The target is the YecM protein from Actinomycetes, possibly a single domain of it.

Target sequence: MADPVGDIIGDYRAFAAQQRDRLLALDIDIAPYELSHLAVRVPEWDQYLHLRTLLERHAIANMENVWNGRPMSMILLAEPLRVLDGQTIPLIELIPPVHQRVYKMGMEHIGVVVGEAVDAFSRRNRAALTGQQFQNQWNEPYYILFEDFTHVKFHRRSLRAVVELQGGTFDGFHHVDGWIPQRLVTATGPNPLPR

Starting nanobody, numbered sequentially along the chain: QVQLVESGGGLVQAGDSLRVSCAGSGFKISLYAMGWFRQAPGKEREFVASIDVAGDTDYADSVRGRFTISRDNAESMMYLQMNSLKPEDTAVYYCAASKRLFGRIPRESEYNYWGQGTQVTVSS

Predicted complex (target, then binder):
Amino acid sequence: MADPVGDIIGDYRAFAAQQRDRLLALDIDIAPYELSHLAVRVPEWDQYLHLRTLLERHAIANMENVWNGRPMSMILLAEPLRVLDGQTIPLIELIPPVHQRVYKMGMEHIGVVVGEAVDAFSRRNRAALTGQQFQNQWNEPYYILFEDFTHVKFHRRSLRAVVELQGGTFDGFHHVDGWIPQRLVTATGPNPLPR
Amino acid sequence: QVQLVESGGGLVQAGDSLRVSCAGSGFKISLYAMGWFRQAPGKEREFVASIDVAGDTDYADSVRGRFTISRDNAESMMYLQMNSLKPEDTAVYYCAASKRLFGRIPRESEYNYWGQGTQVTVSS
Repeated sequence: MADPVGDIIGDYRAFAAQQRDRLLALDIDIAPYELSHLAVRVPEWDQYLHLRTLLERHAIANMENVWNGRPMSMILLAEPLRVLDGQTIPLIELIPPVHQRVYKMGMEHIGVVVGEAVDAFSRRNRAALTGQQFQNQWNEPYYILFEDFTHVKFHRRSLRAVVELQGGTFDGFHHVDGWIPQRLVTATGPNPLPR
Repeated sequence: QVQLVESGGGLVQAGDSLRVSCAGSGFKISLYAMGWFRQAPGKEREFVASIDVAGDTDYADSVRGRFTISRDNAESMMYLQMNSLKPEDTAVYYCAASKRLFGRIPRESEYNYWGQGTQVTVSS
């Protein structure tokens, strides 16, 4: 069976299964939940642009926006990724480099849509959770960070839904024109904190 | 005009170290996963090591712990540091580049561009 996205980014099925198995070891079963996205980080800006081009050949939309000081792609695939036992991932979050924090490059995390019960979910699983992110009013996922710096995020809403709540639409390919990496322009100072 | 050119091969004694290099021209090696393969006389070419776009490495069991793959994307160079060399490591060493960006890529068929090889000879 042809797998053009797998031919580009590698074995995302094995990645998802690894994350599922790590969660099961913590008594967290994600089989009931919709999956929001697969996040892929690249180390360099030209790799981001290259991978964006390759993935868009297999996508119906990209809603690229500036998030926390850098453009990030939300790529809606023409064929959702088939993972685990009958689950799918429709969206790739493609993340360029922005700072020198230690991040896992390549396939970094999957997003799990828990829904409106996400806060109750977090209380039930408090001992396993590493923390919570506060991106905006629609996107405050809890997460578990593993020793290899990969993680799983637990969301109220899919990232597709978050983009739509912010007024975006998955209609065609929209890029942030004219942006250049701030690290190349401003990297003469102390190591900046992410925004 | 895509080229991969290996260098740094030579004759060494068992237990010595040697570093072979791979220069990429006509393309940015940063956009590819890179690998080293080797072929001893009378044998099939075999996987040695790979490094993907994320910097993750993989090694054949026969070299794990002795060989280290690395890359310098700015200089478009890839390296293989070979320590504790054995006569069994004698081979022509080839660098290769794959269009598949992430993960283990141990199969020769997944590589799209190849160098012409550099001879490494390890005497007892």

All structures and outcomes here are computed, so statements about binding describe predicted interface quality and have not been tested by experiment.

Trial 1 makes F102I in the binder's CDR3 and scores far below the parent sequence, here the starting design. F102 rests against target I9, V40, L51 and G106, a mostly nonpolar patch where helices, a strand and a loop meet. The variant cannot be placed reliably on the target. Isoleucine is also hydrophobic, so the patch may need the reach or flat shape of a ring.

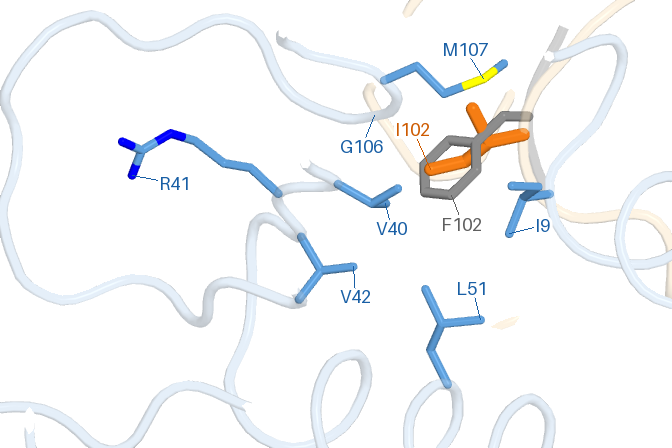
F102I overlaid on the earlier pose near target I9, V40, L51 and G106, with the old side chain gray, the new one orange and target residues blue. The close-ups each come from a single predicted structure, whose polar contacts are dashed; a bond that most other predictions lack is treated as absent in the text.

Trial 2 combines L31I in CDR1 with F102L, and is predicted to impair binding severely. In the parent sequence, L31 lies against D46, Q47 and H50 on a target helix. With this contact and the F102 ring both altered, no dependable arrangement emerges, and either edit could be responsible.

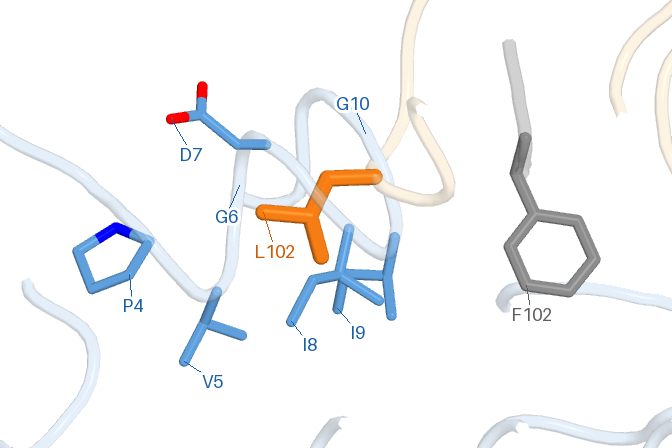
F102L overlaid on the earlier pose, with target residues P4 through G10.

In trial 3, K28R in CDR1 together with F102D scores far below the parent sequence. The binder's position becomes uncertain. Arginine could in principle preserve the salt bridge from K28 to target D46, whereas aspartate brings a charge to a nonpolar patch. F102D is the likelier cause, though the pair cannot establish that.

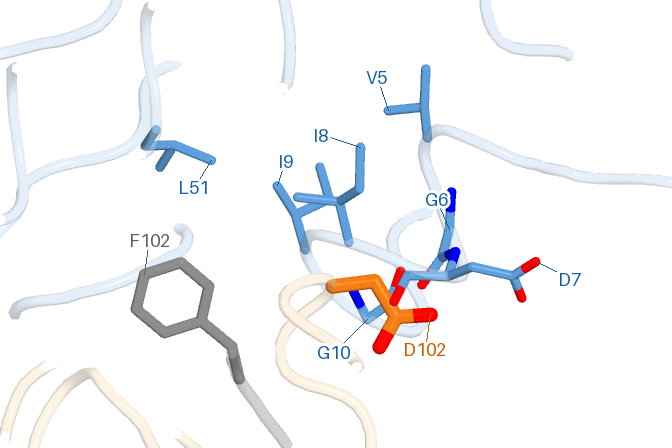
F102D overlaid on the earlier pose, near target I8, I9 and L51.

Trial 4, R100S in CDR3, is predicted to impair binding greatly. R100 lies against target G10, and with serine the complex has no convincing geometry. That modest contact hardly explains so large a loss, though the starting interface may simply have little to spare.

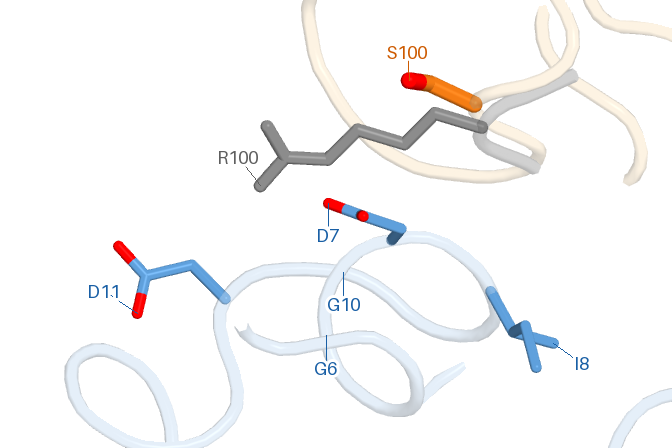
R100S beside target G6, D7, G10 and D11.

With K28Y, trial 5 scores far below the parent sequence. Tyrosine is uncharged and cannot replace the salt bridge to target D46, and the binder no longer docks convincingly. The charge pair may help hold CDR1 in place, although the bulk of the ring could also be at fault.

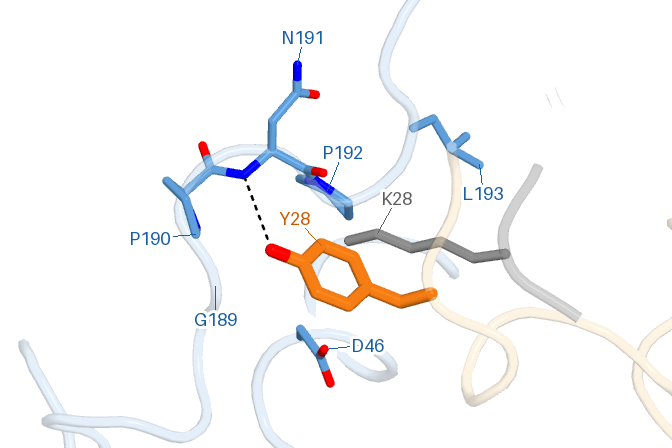
K28Y with target D46 and the stretch from G189 to L193.

Trial 6 tests L31I alone, and it is predicted to impair binding sharply. No reliable complex forms. Isoleucine is the same size as leucine but branches closer to the backbone, which may spoil the fit against target D46, Q47 and H50. This edit alone could account for the drop in trial 2.

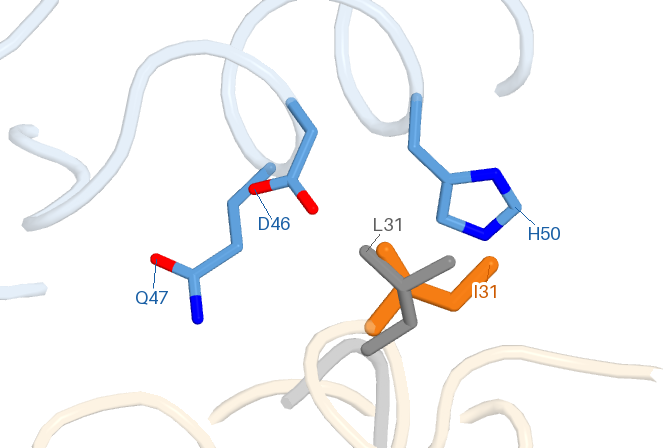
L31I facing target D46, Q47 and H50.

Trial 7, L31F, is predicted to improve binding. F31 meets the same target residues as leucine, D46, Q47 and H50, while binder V53 in CDR2 loses touch with Q47. A broad ring plausibly covers this helix surface better, and it avoids the early branching of isoleucine. L31F is carried into the parent sequence.

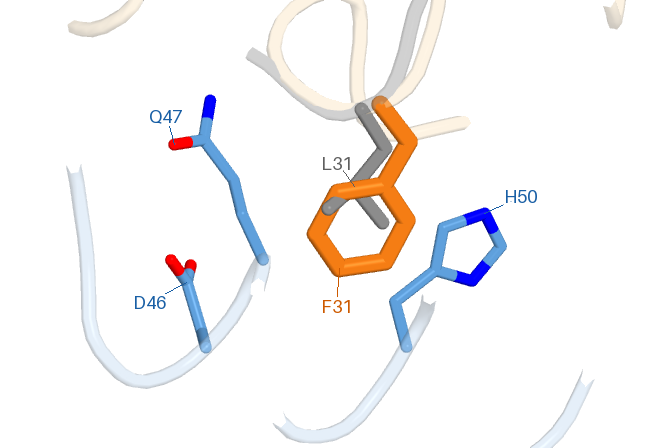
L31F alongside target D46, Q47 and H50.

R100I, in trial 8, scores far below the updated parent sequence. There, R100 hydrogen-bonds to the backbone of target G6 and leans on D7 and G10. An isoleucine side chain cannot make that bond, and the variant's placement is unresolved. In this background, CDR3 may depend on the arginine to steady it.

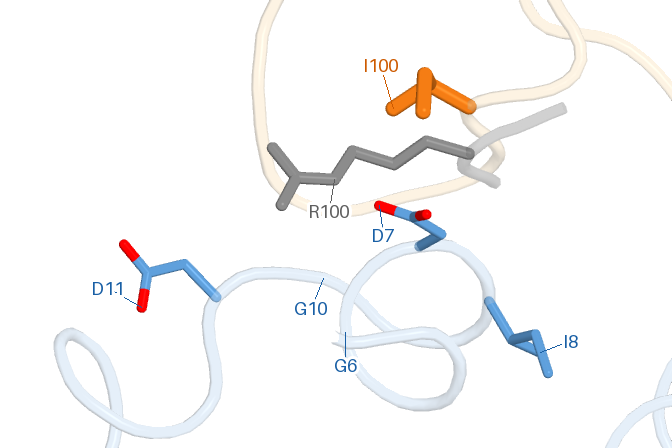
R100I near target G6, D7 and G10.

Trial 9 pairs L101F with P106R, both in CDR3, and scores above the parent sequence. Position 101 keeps its backbone-to-backbone hydrogen bond with target I8, while its side-chain contacts move from I8 and L51 to H50, L51 and L54. Binder position 106 has no lasting contact with the target as either residue. The ring may fit the helix better, or replacing proline may change how the loop sits, so neither edit can take the credit alone. Both are carried forward.

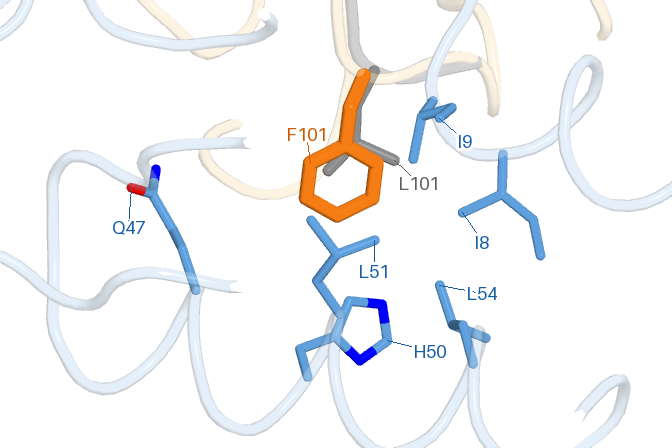
L101F among target I8, H50, L51 and L54.

In trial 10, D56E in CDR2 with F101A scores about level with the parent sequence, which is retained. E56 loses the salt bridge that D56 makes with target K104, despite having the same charge. A101 gives up the ring's contacts with H50, L51 and L54 but still bonds to the I8 backbone. Unless the edits offset each other, the backbone at 101 seems to matter more than its side chain.

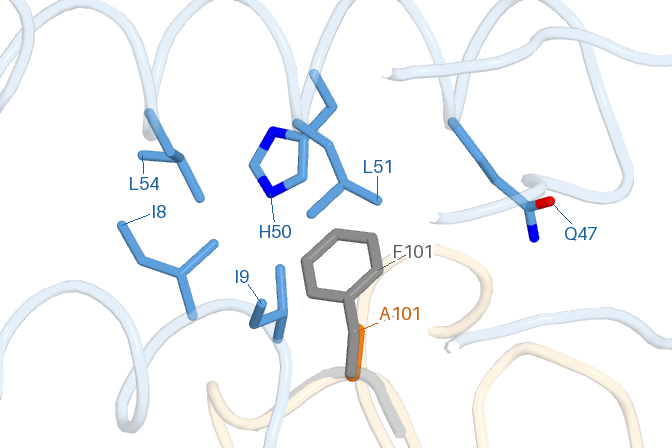
F101A with target I8, H50, L51 and L54.

Trial 11, F102E, is predicted to impair binding heavily. In the current parent sequence, F102 has a backbone-to-backbone hydrogen bond with target I9 as well as its nonpolar contacts. The glutamate variant yields no trustworthy complex, probably because a charge is costly to bury against I9, V40 and L51.

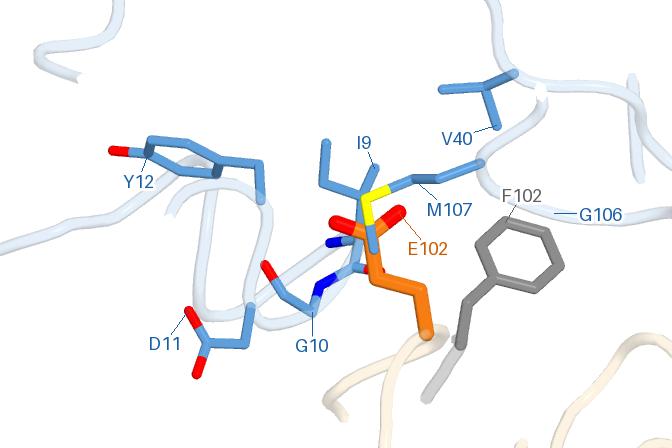
F102E overlaid on the earlier pose, near target I9, V40 and G106.

Trial 12 brings G55D in CDR2 together with F102Y and scores below the parent sequence. Position 55 stays without a consistent target contact. Y102 still touches I9, V40 and G106 and gains a hydrogen bond to the backbone of target R41, but loses both the L51 contact and the backbone bond with I9. Binder F101 also slips off L54. The added hydroxyl may pull the ring out of place, though an effect of G55D on its own loop cannot be excluded.

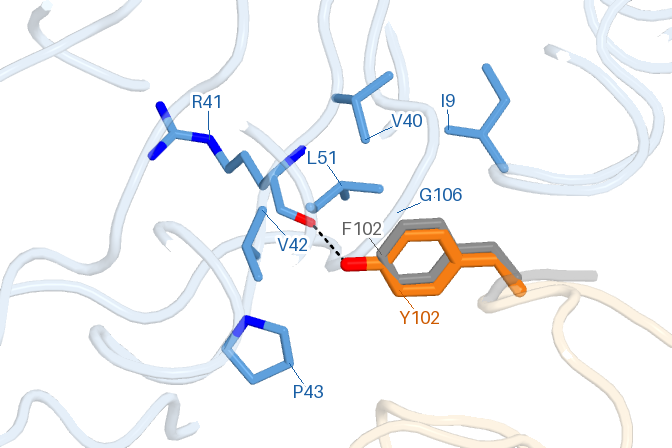
F102Y among target I9, V40, R41, L51 and G106.

D56L, the sole edit in trial 13, is predicted to leave binding essentially unchanged and is not kept. The salt bridge to target K104 disappears, and leucine finds no stable partner. The bridge therefore seems dispensable, as charge pairs exposed to water often are.

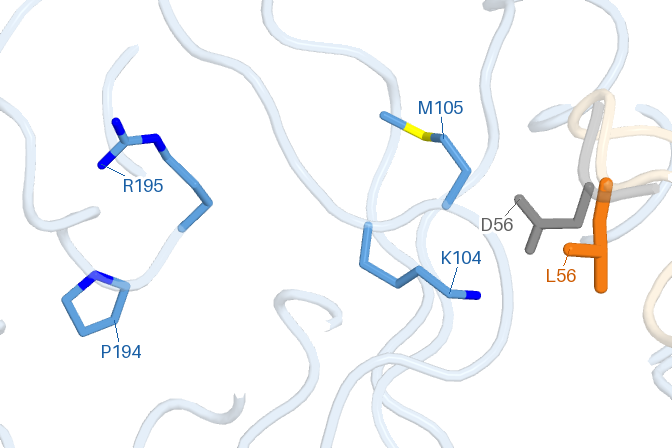
D56L near target K104 and M105.

Trial 14 makes F102L by itself and scores far below the parent sequence. The binder shifts on the target. L102 still touches I9 and G106 but misses V40 and L51, and its backbone bond moves from I9 to I8. Binder D56 also loses its bridge to K104. The full ring appears to be needed to span this patch and set the binder's orientation.

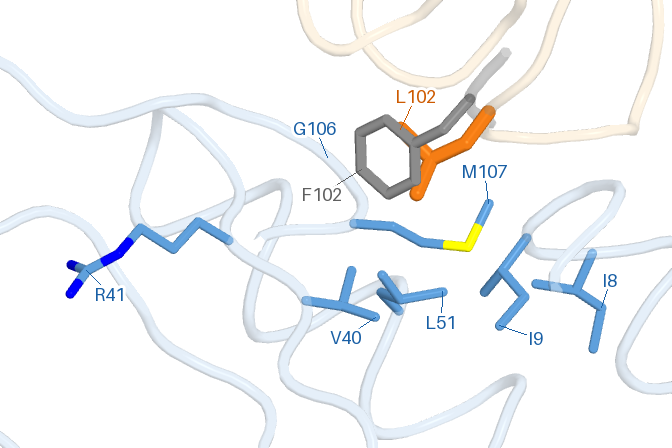
F102L with target I8, I9, V40, L51 and G106.

For trial 15, D56T plus F101Y scores roughly the same as the parent sequence, and neither edit is adopted. T56 only grazes target K104. Y101 keeps the backbone bond with I8 and the contacts with H50 and L51, adds a hydrogen bond to H50, and loses L54. Both positions again look tolerant, with the bond to I8 common to every residue tried at 101.

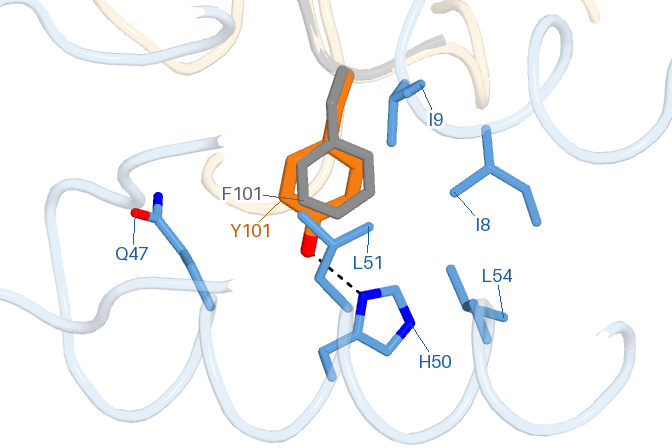
F101Y beside target I8, H50, L51 and L54.

Trial 16 returns to R100I, which is now predicted to improve binding. R100 here lies against target D7 and forms a salt bridge with it, while I100 keeps only the close contact. The contacts do not explain the gain. Since trial 8, where the same edit scored far below, the parent sequence has acquired L101F and P106R, which may support CDR3 well enough to make the arginine unnecessary. R100I is carried forward.

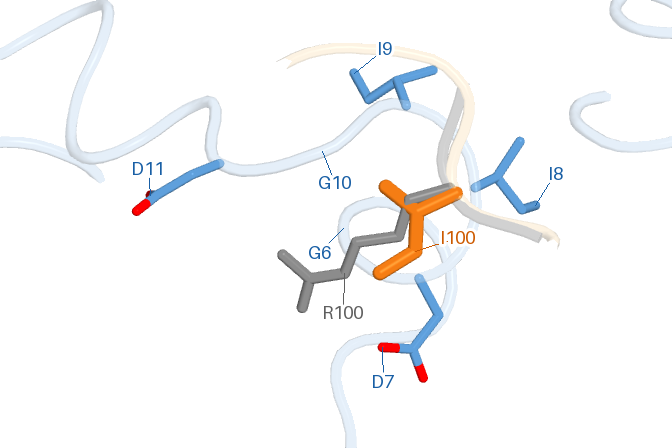
R100I next to target G6, D7 and G10.

In trial 17, F102W scores below the new parent sequence. Tryptophan reaches the same target residues, I9, V40, L51 and G106, but the backbone bond with I9 is lost. The larger ring may push the loop slightly away. Even so, the loss is milder than with the nonaromatic replacements.

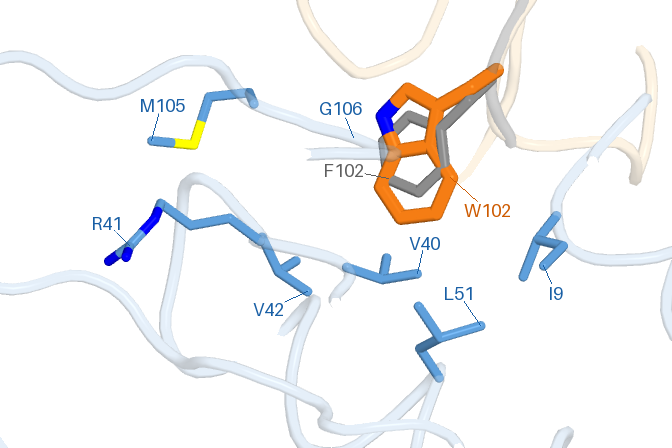
F102W against target I9, V40, L51 and G106.

Trial 18 makes S30L and F31H in CDR1, and the pair is predicted to impair binding. L30 retains serine's backbone hydrogen bond to target Q47 and adds contacts with D46 and Q47. H31 still touches H50, but exchanges the packing against D46 and Q47 for a hydrogen bond to D46. Binder V53 regains Q47. A smaller, polar ring may cover the helix less well, although S30L could equally contribute. Neither edit is kept.

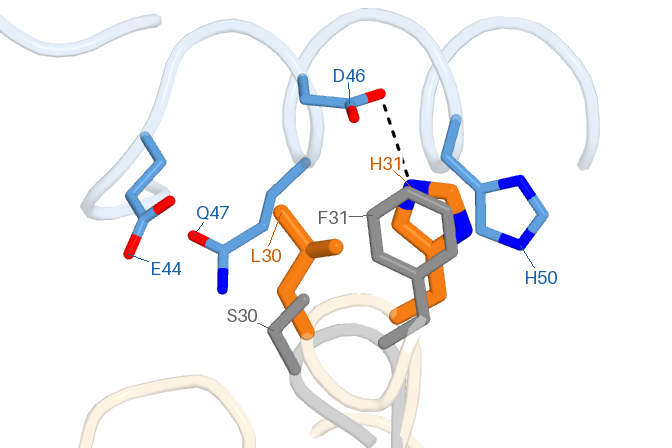
S30L and F31H with target E44, D46, Q47 and H50.

The best design overall comes from trial 16 and carries L31F, R100I, L101F and P106R. It scores far above the starting nanobody, and its interface is modelled with confidence.

Final sequence: QVQLVESGGGLVQAGDSLRVSCAGSGFKISFYAMGWFRQAPGKEREFVASIDVAGDTDYADSVRGRFTISRDNAESMMYLQMNSLKPEDTAVYYCAASKIFFGRIRRESEYNYWGQGTQVTVSS

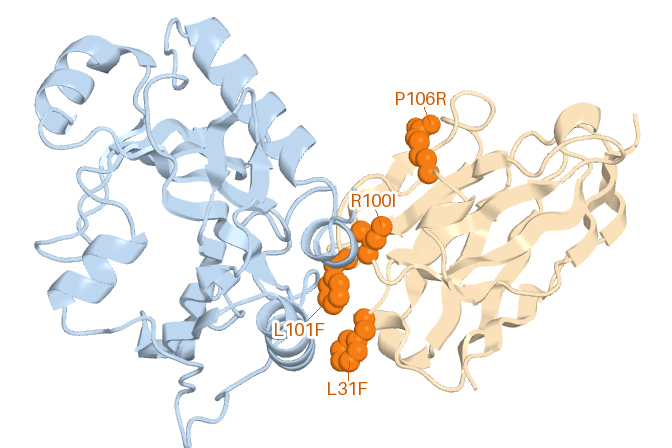
The final complex, with the target pale blue, the binder pale orange and the side chains that differ from the start as orange spheres.

The predictions favor an interface built around phenylalanine at binder position 102, seated against target I9, V40, L51 and G106, with the backbones of binder 101 and 102 hydrogen-bonded to target I8 and I9. Every variant that replaces F102 scores lower, those with aliphatic or acidic side chains by a wide margin and those with larger rings by less. In CDR1, they favor phenylalanine at 31 against target D46, Q47 and H50, and lysine at 28 paired with D46, with the S30 backbone bonded to Q47. Isoleucine at 31 and tyrosine at 28 are best avoided.

There is more freedom at binder 101, where phenylalanine covers target H50, L51 and L54 but variants with alanine or tyrosine score similarly, and at 56, whose salt bridge to target K104 appears optional. At 100, isoleucine against target D7 is favored only once F101 and R106 are present. Without them, the predictions favor keeping the arginine.